# Shaping a minibinder for a secreted actinomycete protein

The target is a secreted protein from Actinomycetes, or possibly one domain of it. Its binding site spans several strands and their neighbouring loops.

Target sequence: MTVTGKRARTVITAALAATGAAGLLATTAQPAAAQAVPCVQKIAVVNNGGFTMNFQITTREGALSAATDTYPINQWRLVDLSSTALPEGSDVRPLVHATAGNDELGNVFVSYCTNGQTATYTASGTTLDYQVTLLT

Starting minibinder, 76 residues: MSEKKKKLLELAKKYRETDPEAFKEFIKKNPDLANMPFKDKDGDILEFKFDPDGGSADFDAKDALEVFIQMLKNAQ

Nothing here is measured in a lab: the structures are predicted, and each effect is judged from the computed interface. Every mutant is built from and compared with the reference, the best design so far. Residues belong to the binder unless marked as the target's.

## 1. K41G/K49T/G54Q

K41 forms a salt bridge with target D129, while backbone hydrogen bonds join K49 to target N74 and G54 to target W76 and R77. What happens when all three change?

Predicted affinity decreases. G41 makes no steady contact, T49 keeps its bond, and Q54 trades its bonds for packing against target Q75. The loss in either loop could be responsible.

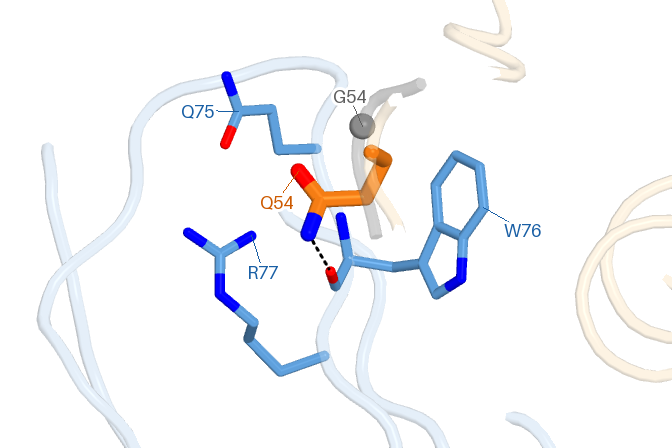
G54Q beside target Q75, W76 and R77, with the old side chain gray, the new one orange and target residues blue. In every panel, a dashed line is a polar contact in that particular model; the discussion ignores those that don't recur across predictions.

## 2. L46E/K49T/D63E/M71L

L46 grazes target N48, K49 bonds to target N74, D63 pairs with target K42, and M71 covers target V46, T122 and L135. How do these substitutions fare?

The modelled interaction gets weaker. E63 keeps the salt bridge, L71 loses target T122, and K41 packs less against target D129. These small shifts offer no clear explanation.

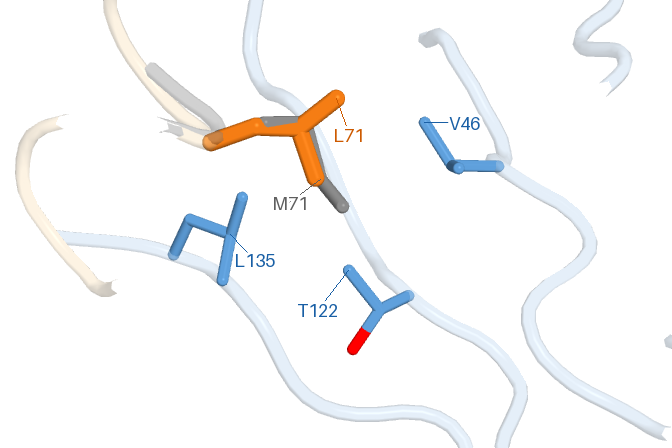
M71L near target V46, T122 and L135.

## 3. F48S/G54Q/F59Y/Q70Y

F48 lies against target V46, N48 and N74, and G54 bonds to target W76 and R77. F59 meets target L78, and Q70 target T120. What comes of redistributing the aromatic rings and replacing the glycine?

Computed binding goes down sharply. S48 hydrogen-bonds to target N48, and both tyrosines find contacts. These probably cannot replace the broad phenyl surface and the glycine's backbone pairing.

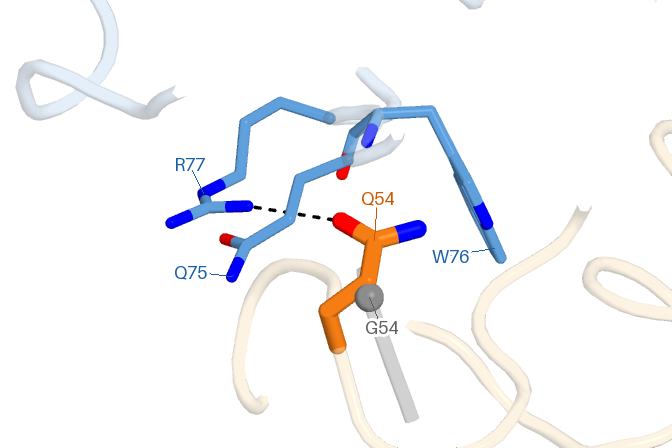
G54Q with target Q75, W76 and R77.

## 4. L46K/E47A/F48I/Q70F

L46 and E47 only brush the target, and Q70 rests on target T120. With these changed, can isoleucine stand in for F48 against target V46, N48 and N74?

The modelled interface deteriorates greatly. I48 reaches only target N48, while F70 stays on target T120. Hydrophobicity alone seems insufficient at position 48, where a flat ring spans more surface.

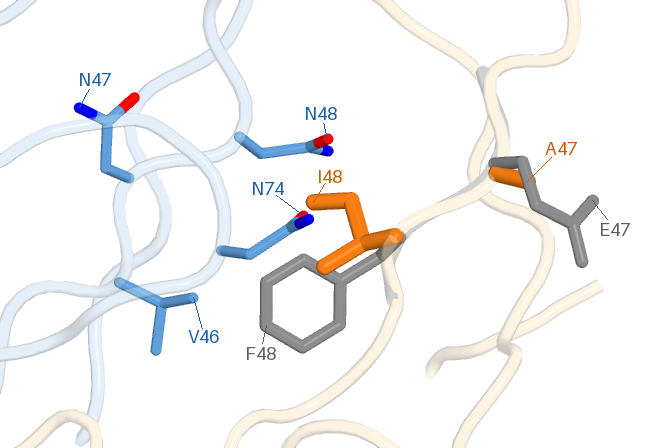
F48I/E47A near target V46, N47, N48 and N74.

## 5. E47L/F48H/V67L/Q70E

E47 skims target N48 and N74, F48 packs against both and target V46, V67 meets target W76, and Q70 target T120. What do a polar ring, two leucines and a glutamate bring?

They are predicted to weaken binding substantially. H48 hydrogen-bonds to target N48 but leaves target V46. Although L67 touches more, the K41 salt bridge and G54's bond to target W76 disappear, suggesting a disturbance across the interface.

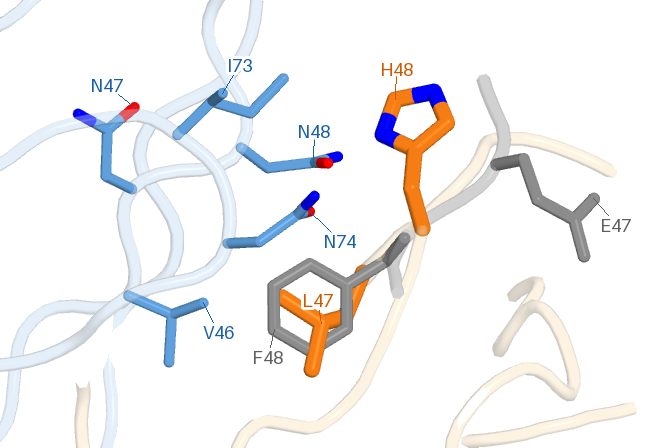
F48H/E47L among target V46, N48, I73 and N74.

## 6. F50Y/G54S/M71Q

F50 and G54 both engage target W76, and M71 sits on target V46, T122 and L135. How does added polarity play out?

Predicted affinity decreases steeply. Y50 loses steady contact, S54 bonds differently to target W76, and Q71 retains only target V46. Reduced hydrophobic packing and altered loop geometry may both contribute.

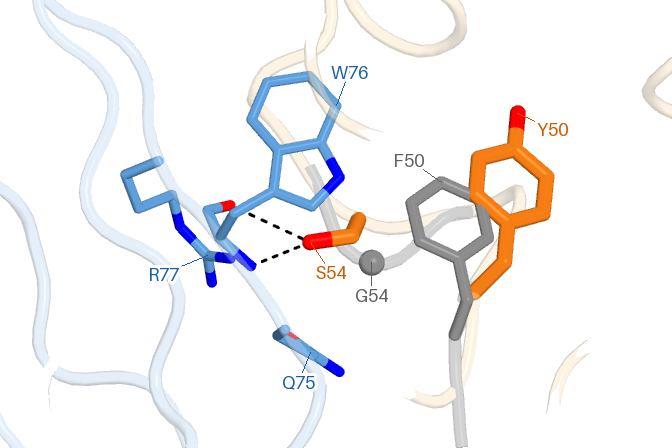
G54S/F50Y beside target Q75, W76 and R77.

## 7. K49Q/G54Y/M71L

K49 bonds to target N74, G54 to target W76 and R77, and M71 touches target V46, T122 and L135. What if the loop gains a tyrosine alongside two milder substitutions?

Computed binding goes down. Y54 leans on target R77, but positions 49 and 54 both lose their backbone bonds. Glycine allows conformations that other residues resist, which may matter in this loop.

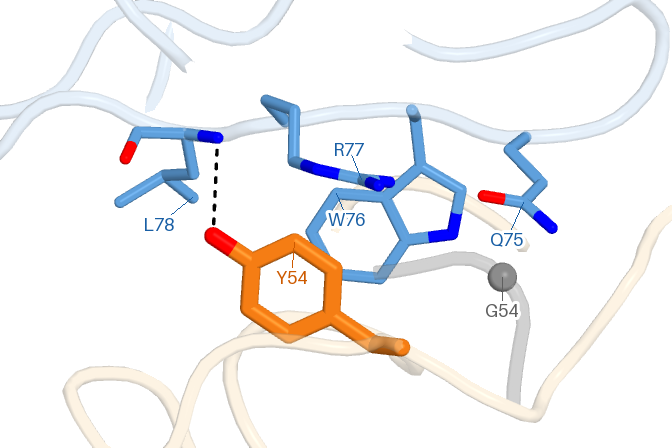
G54Y near target Q75, W76, R77 and L78.

## 8. F38L/A64I/M71V

F38 grazes target N48, A64 touches target W76, and M71 spans target V46, T122 and L135. What does reshaping these hydrophobic side chains do?

The modelled interface improves, and this mutant becomes the reference. L38 settles against target N48, I64 stays on target W76, and V71 keeps only target L135. D51 and F59 also gain contacts with target W76, and K41 with target Y130. A snugger fit around the tryptophan is plausible, though no single substitution can be credited.

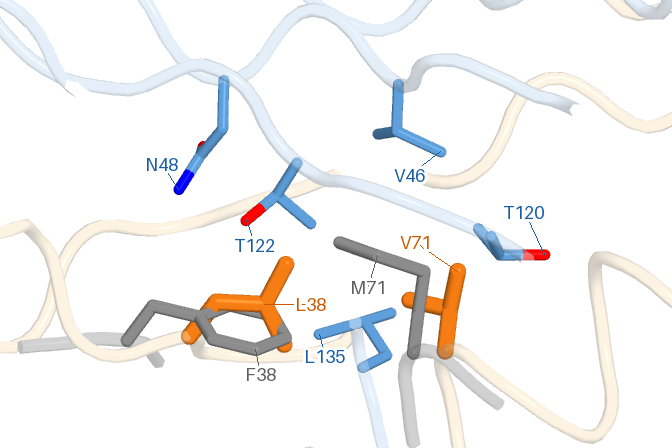
M71V/F38L with target V46, N48, T122 and L135.

## 9. K5M/N35K/D63E

K5 and N35 have no steady target contact, whereas D63 pairs with target K42 and touches target L78. Does it matter if the first two change and the acid lengthens?

The modelled interaction gets much weaker. E63 keeps the salt bridge but leaves target L78, and K49 loses its bond to target N74. The longer acid may fit less well, though indirect effects of the other substitutions remain possible.

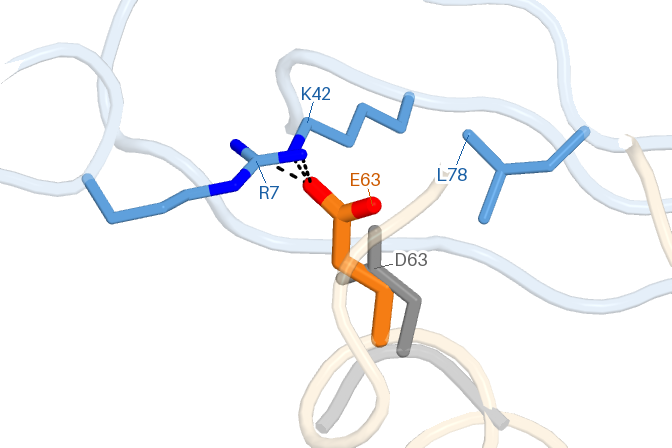
D63E with target R7, K42 and L78, the old binder laid onto the new pose.

## 10. K5M/K49P/F59A

K5 lacks a steady partner, K49 bonds to target N74, and F59 covers target W76, R77 and L78. What follows from methionine, proline and alanine here?

Predicted affinity decreases markedly. P49 only skims the target, and A59 keeps just target W76. S56 gains bonds to target W76 and L78, while K41 loses its salt bridge. That loss may matter, but the contacts do not reveal which substitution causes it.

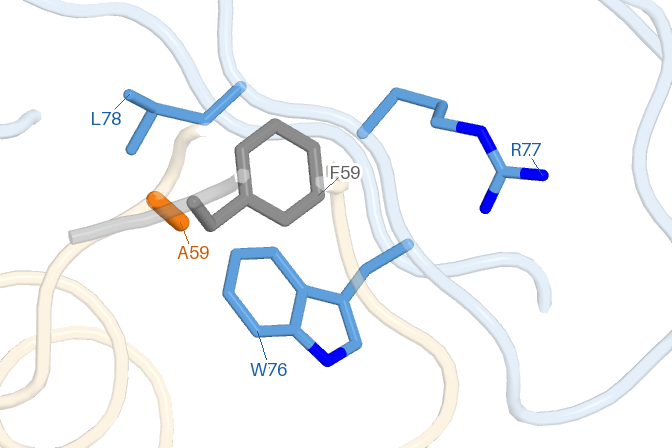
F59A beside target W76, R77 and L78.

## 11. K49V/P52F/G54H

K49 bonds to target N74, P52 brushes target W76, and G54 bonds to target W76 and R77. How do a valine in the strand and two rings in the loop fare?

Computed binding drops a long way. V49 keeps its bond and F52 finds no steady partner. H54 hydrogen-bonds to target R77 but gives up the backbone pairing with target W76, probably a poor exchange.

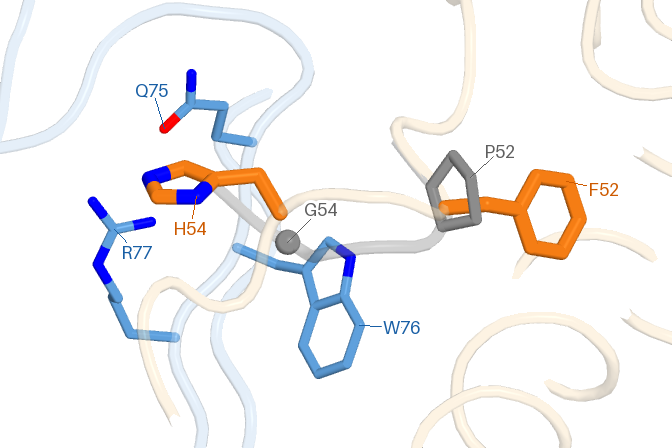
G54H/P52F near target Q75, W76 and R77.

## 12. L46R/F50Q/D63T/N74Y

L46 grazes target N48, F50 meets target W76, D63 pairs with target K42, and the binder's N74 touches target L135. What happens on replacing all four?

The modelled interface deteriorates severely, and the binder cannot be placed reliably. New contacts are therefore unknown, but removing both a packing ring and a paired charge is a plausible cause.

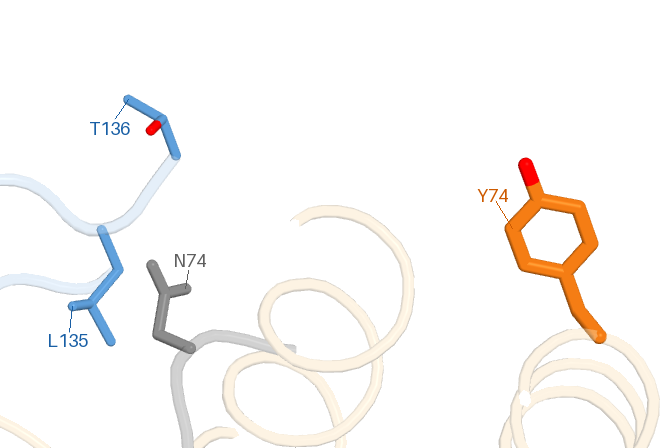
Binder N74Y near target L135 and T136, the mutant laid onto the reference's pose.

## 13. K41S/E47N/D51N/G55E

K41 engages target S124, D129, Y130 and Q131, D51 bonds to target W76, and E47 and G55 make glancing contacts. What does rearranging the charges do?

It is predicted to weaken binding. E55 gains a salt bridge with target R77 but approaches the like-charged target D69. S41 retains only target Q131, and G54 loses its backbone bonds. These costs apparently outweigh the new pair.

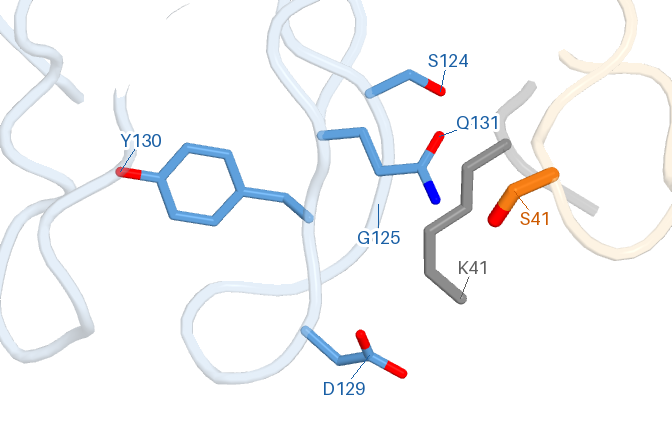
K41S with target S124, D129, Y130 and Q131.

## 14. L38F/E47A/K49R/V67F

L38 rests on target N48, E47 brushes target N48 and N74, K49 bonds to target N74, and V67 meets target W76. How does this mostly bulkier set perform?

Predicted affinity decreases greatly, leaving no trustworthy arrangement to inspect. F67 might crowd the tryptophan, but without contacts this remains a guess.

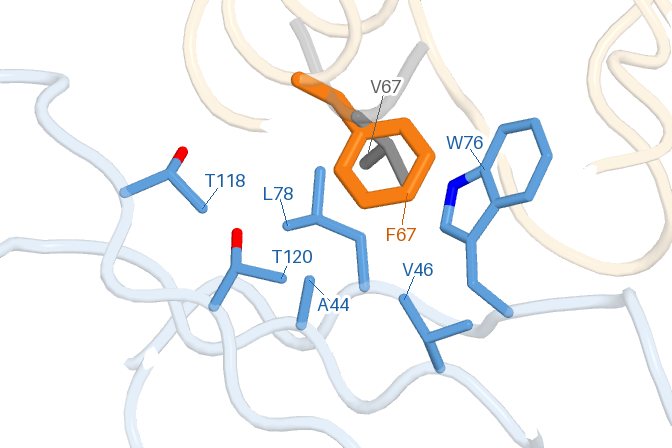
V67F among target V46, W76, L78 and T120.

## 15. K41S/F48N/G54T

K41 pairs with target D129, F48 covers target V46, N48 and N74, and G54 bonds to target W76 and R77. Can small polar residues do these jobs?

The modelled interaction gets far weaker, and the binder shifts. S41 and T54 have no steady contacts, and the binder's N48 merely grazes target W76. K49 and D51 lose their backbone bonds too, probably because several anchors go at once.

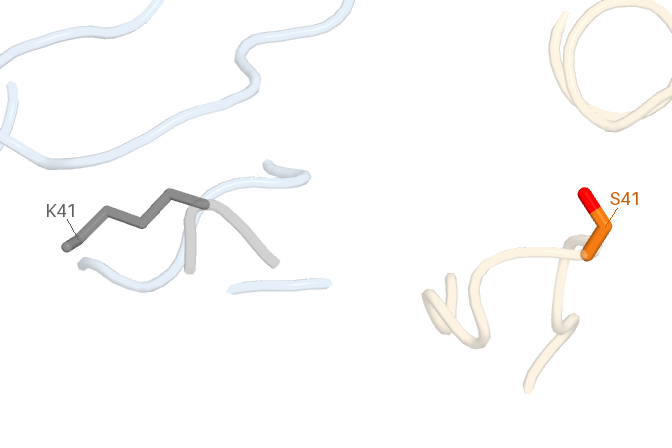
K41S, the old binder laid onto the new pose, with no target residue close enough to draw.

## 16. F48T/G54F/F59L/D63Y

F48 lies on target V46, N48 and N74, G54 and F59 engage the target's W76 strand, and D63 pairs with target K42. What if the rings move to positions 54 and 63?

Computed binding goes down heavily, and no dependable placement emerges. Losing F48's ring, the flexible glycine and the acid together could explain it, but their shares cannot be separated.

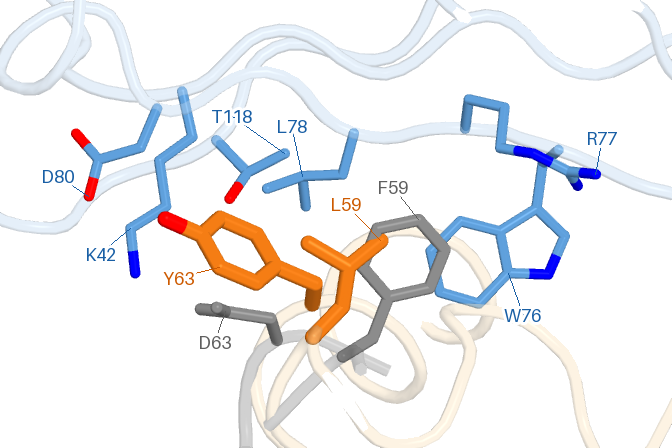
D63Y/F59L near target K42, W76, R77 and L78, the mutant laid onto the reference's pose.

## 17. N35K/K49P/F59A/Q76V

N35 and Q76 lack steady target contacts, K49 bonds to target N74, and F59 covers target W76, R77 and L78. How does K49P/F59A behave in new company?

Predicted affinity increases, making this mutant the reference. P49 rests against target N74 and A59 against target W76. S56 gains bonds to the backbone of target W76 and L78, although D51's bond and G54's bond to target R77 disappear.

Unlike in mutant 10, K41 keeps its salt bridge, which may let the S56 bonds pay off. The two mutants differ only at positions 5, 35 and 76, none in steady contact with the target, so direct contacts there cannot explain the reversal.

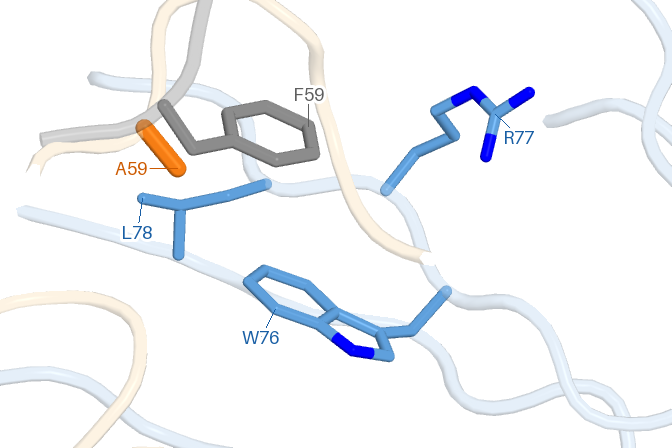
F59A with target W76, R77 and L78.

## 18. L11K/R16F/D63E

L11 and R16, in the first helix, have no steady target partners, while D63 meets target K42 and L78. What results from altering that helix and lengthening the acid?

The modelled interface deteriorates considerably. E63 keeps both partners, but K41 loses its bond to target S124 and its packing against target D129 and Y130. Either the longer acid or the altered helix may change how the binder sits.

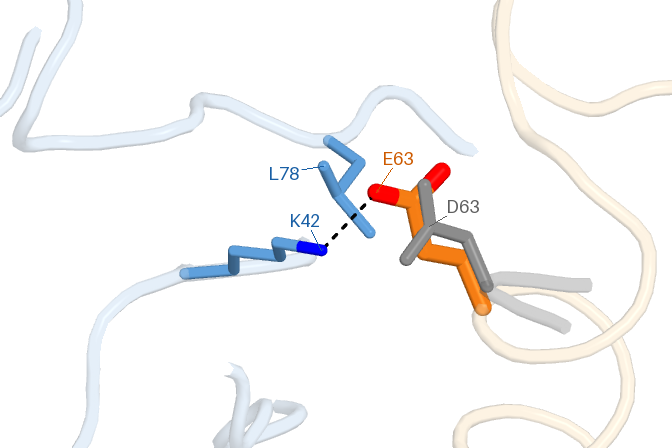
D63E beside target K42 and L78.

## What the target wants

The best design is mutant 17, which carries N35K/F38L/K49P/F59A/A64I/M71V/Q76V and has a far better modelled interface than the start.

Final sequence: MSEKKKKLLELAKKYRETDPEAFKEFIKKNPDLAKMPLKDKDGDILEFPFDPDGGSADADAKDILEVFIQVLKNAV

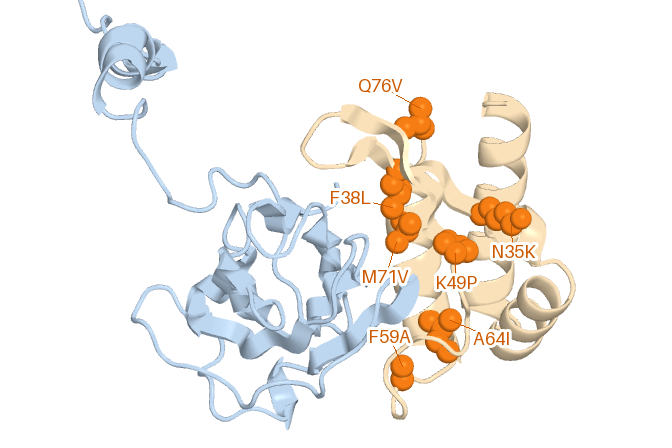
The final complex, with the target pale blue, the binder pale orange and side chains that differ from the start as orange spheres.

The predictions favor surrounding target W76 with hydrophobic side chains (F50, A59, I64 and V67) while G54 and S56 pair with its backbone. They favor phenylalanine at 48 against target V46 and N74, lysine at 41 for target D129, and aspartate at 63 for target K42. Along the third helix, polar Q70 hydrogen-bonds to target T118 and T120, while V71 and the binder's N74 cover target L135.

They disfavor replacing G54, F48, F50 or K41, enlarging V67, or changing D63, even to glutamate. Every mutant doing so has weaker computed binding, although each carries other substitutions too. Context also counts: K49P/F59A appears in both a large predicted loss and a gain, so positions outside the interface cannot be assumed neutral.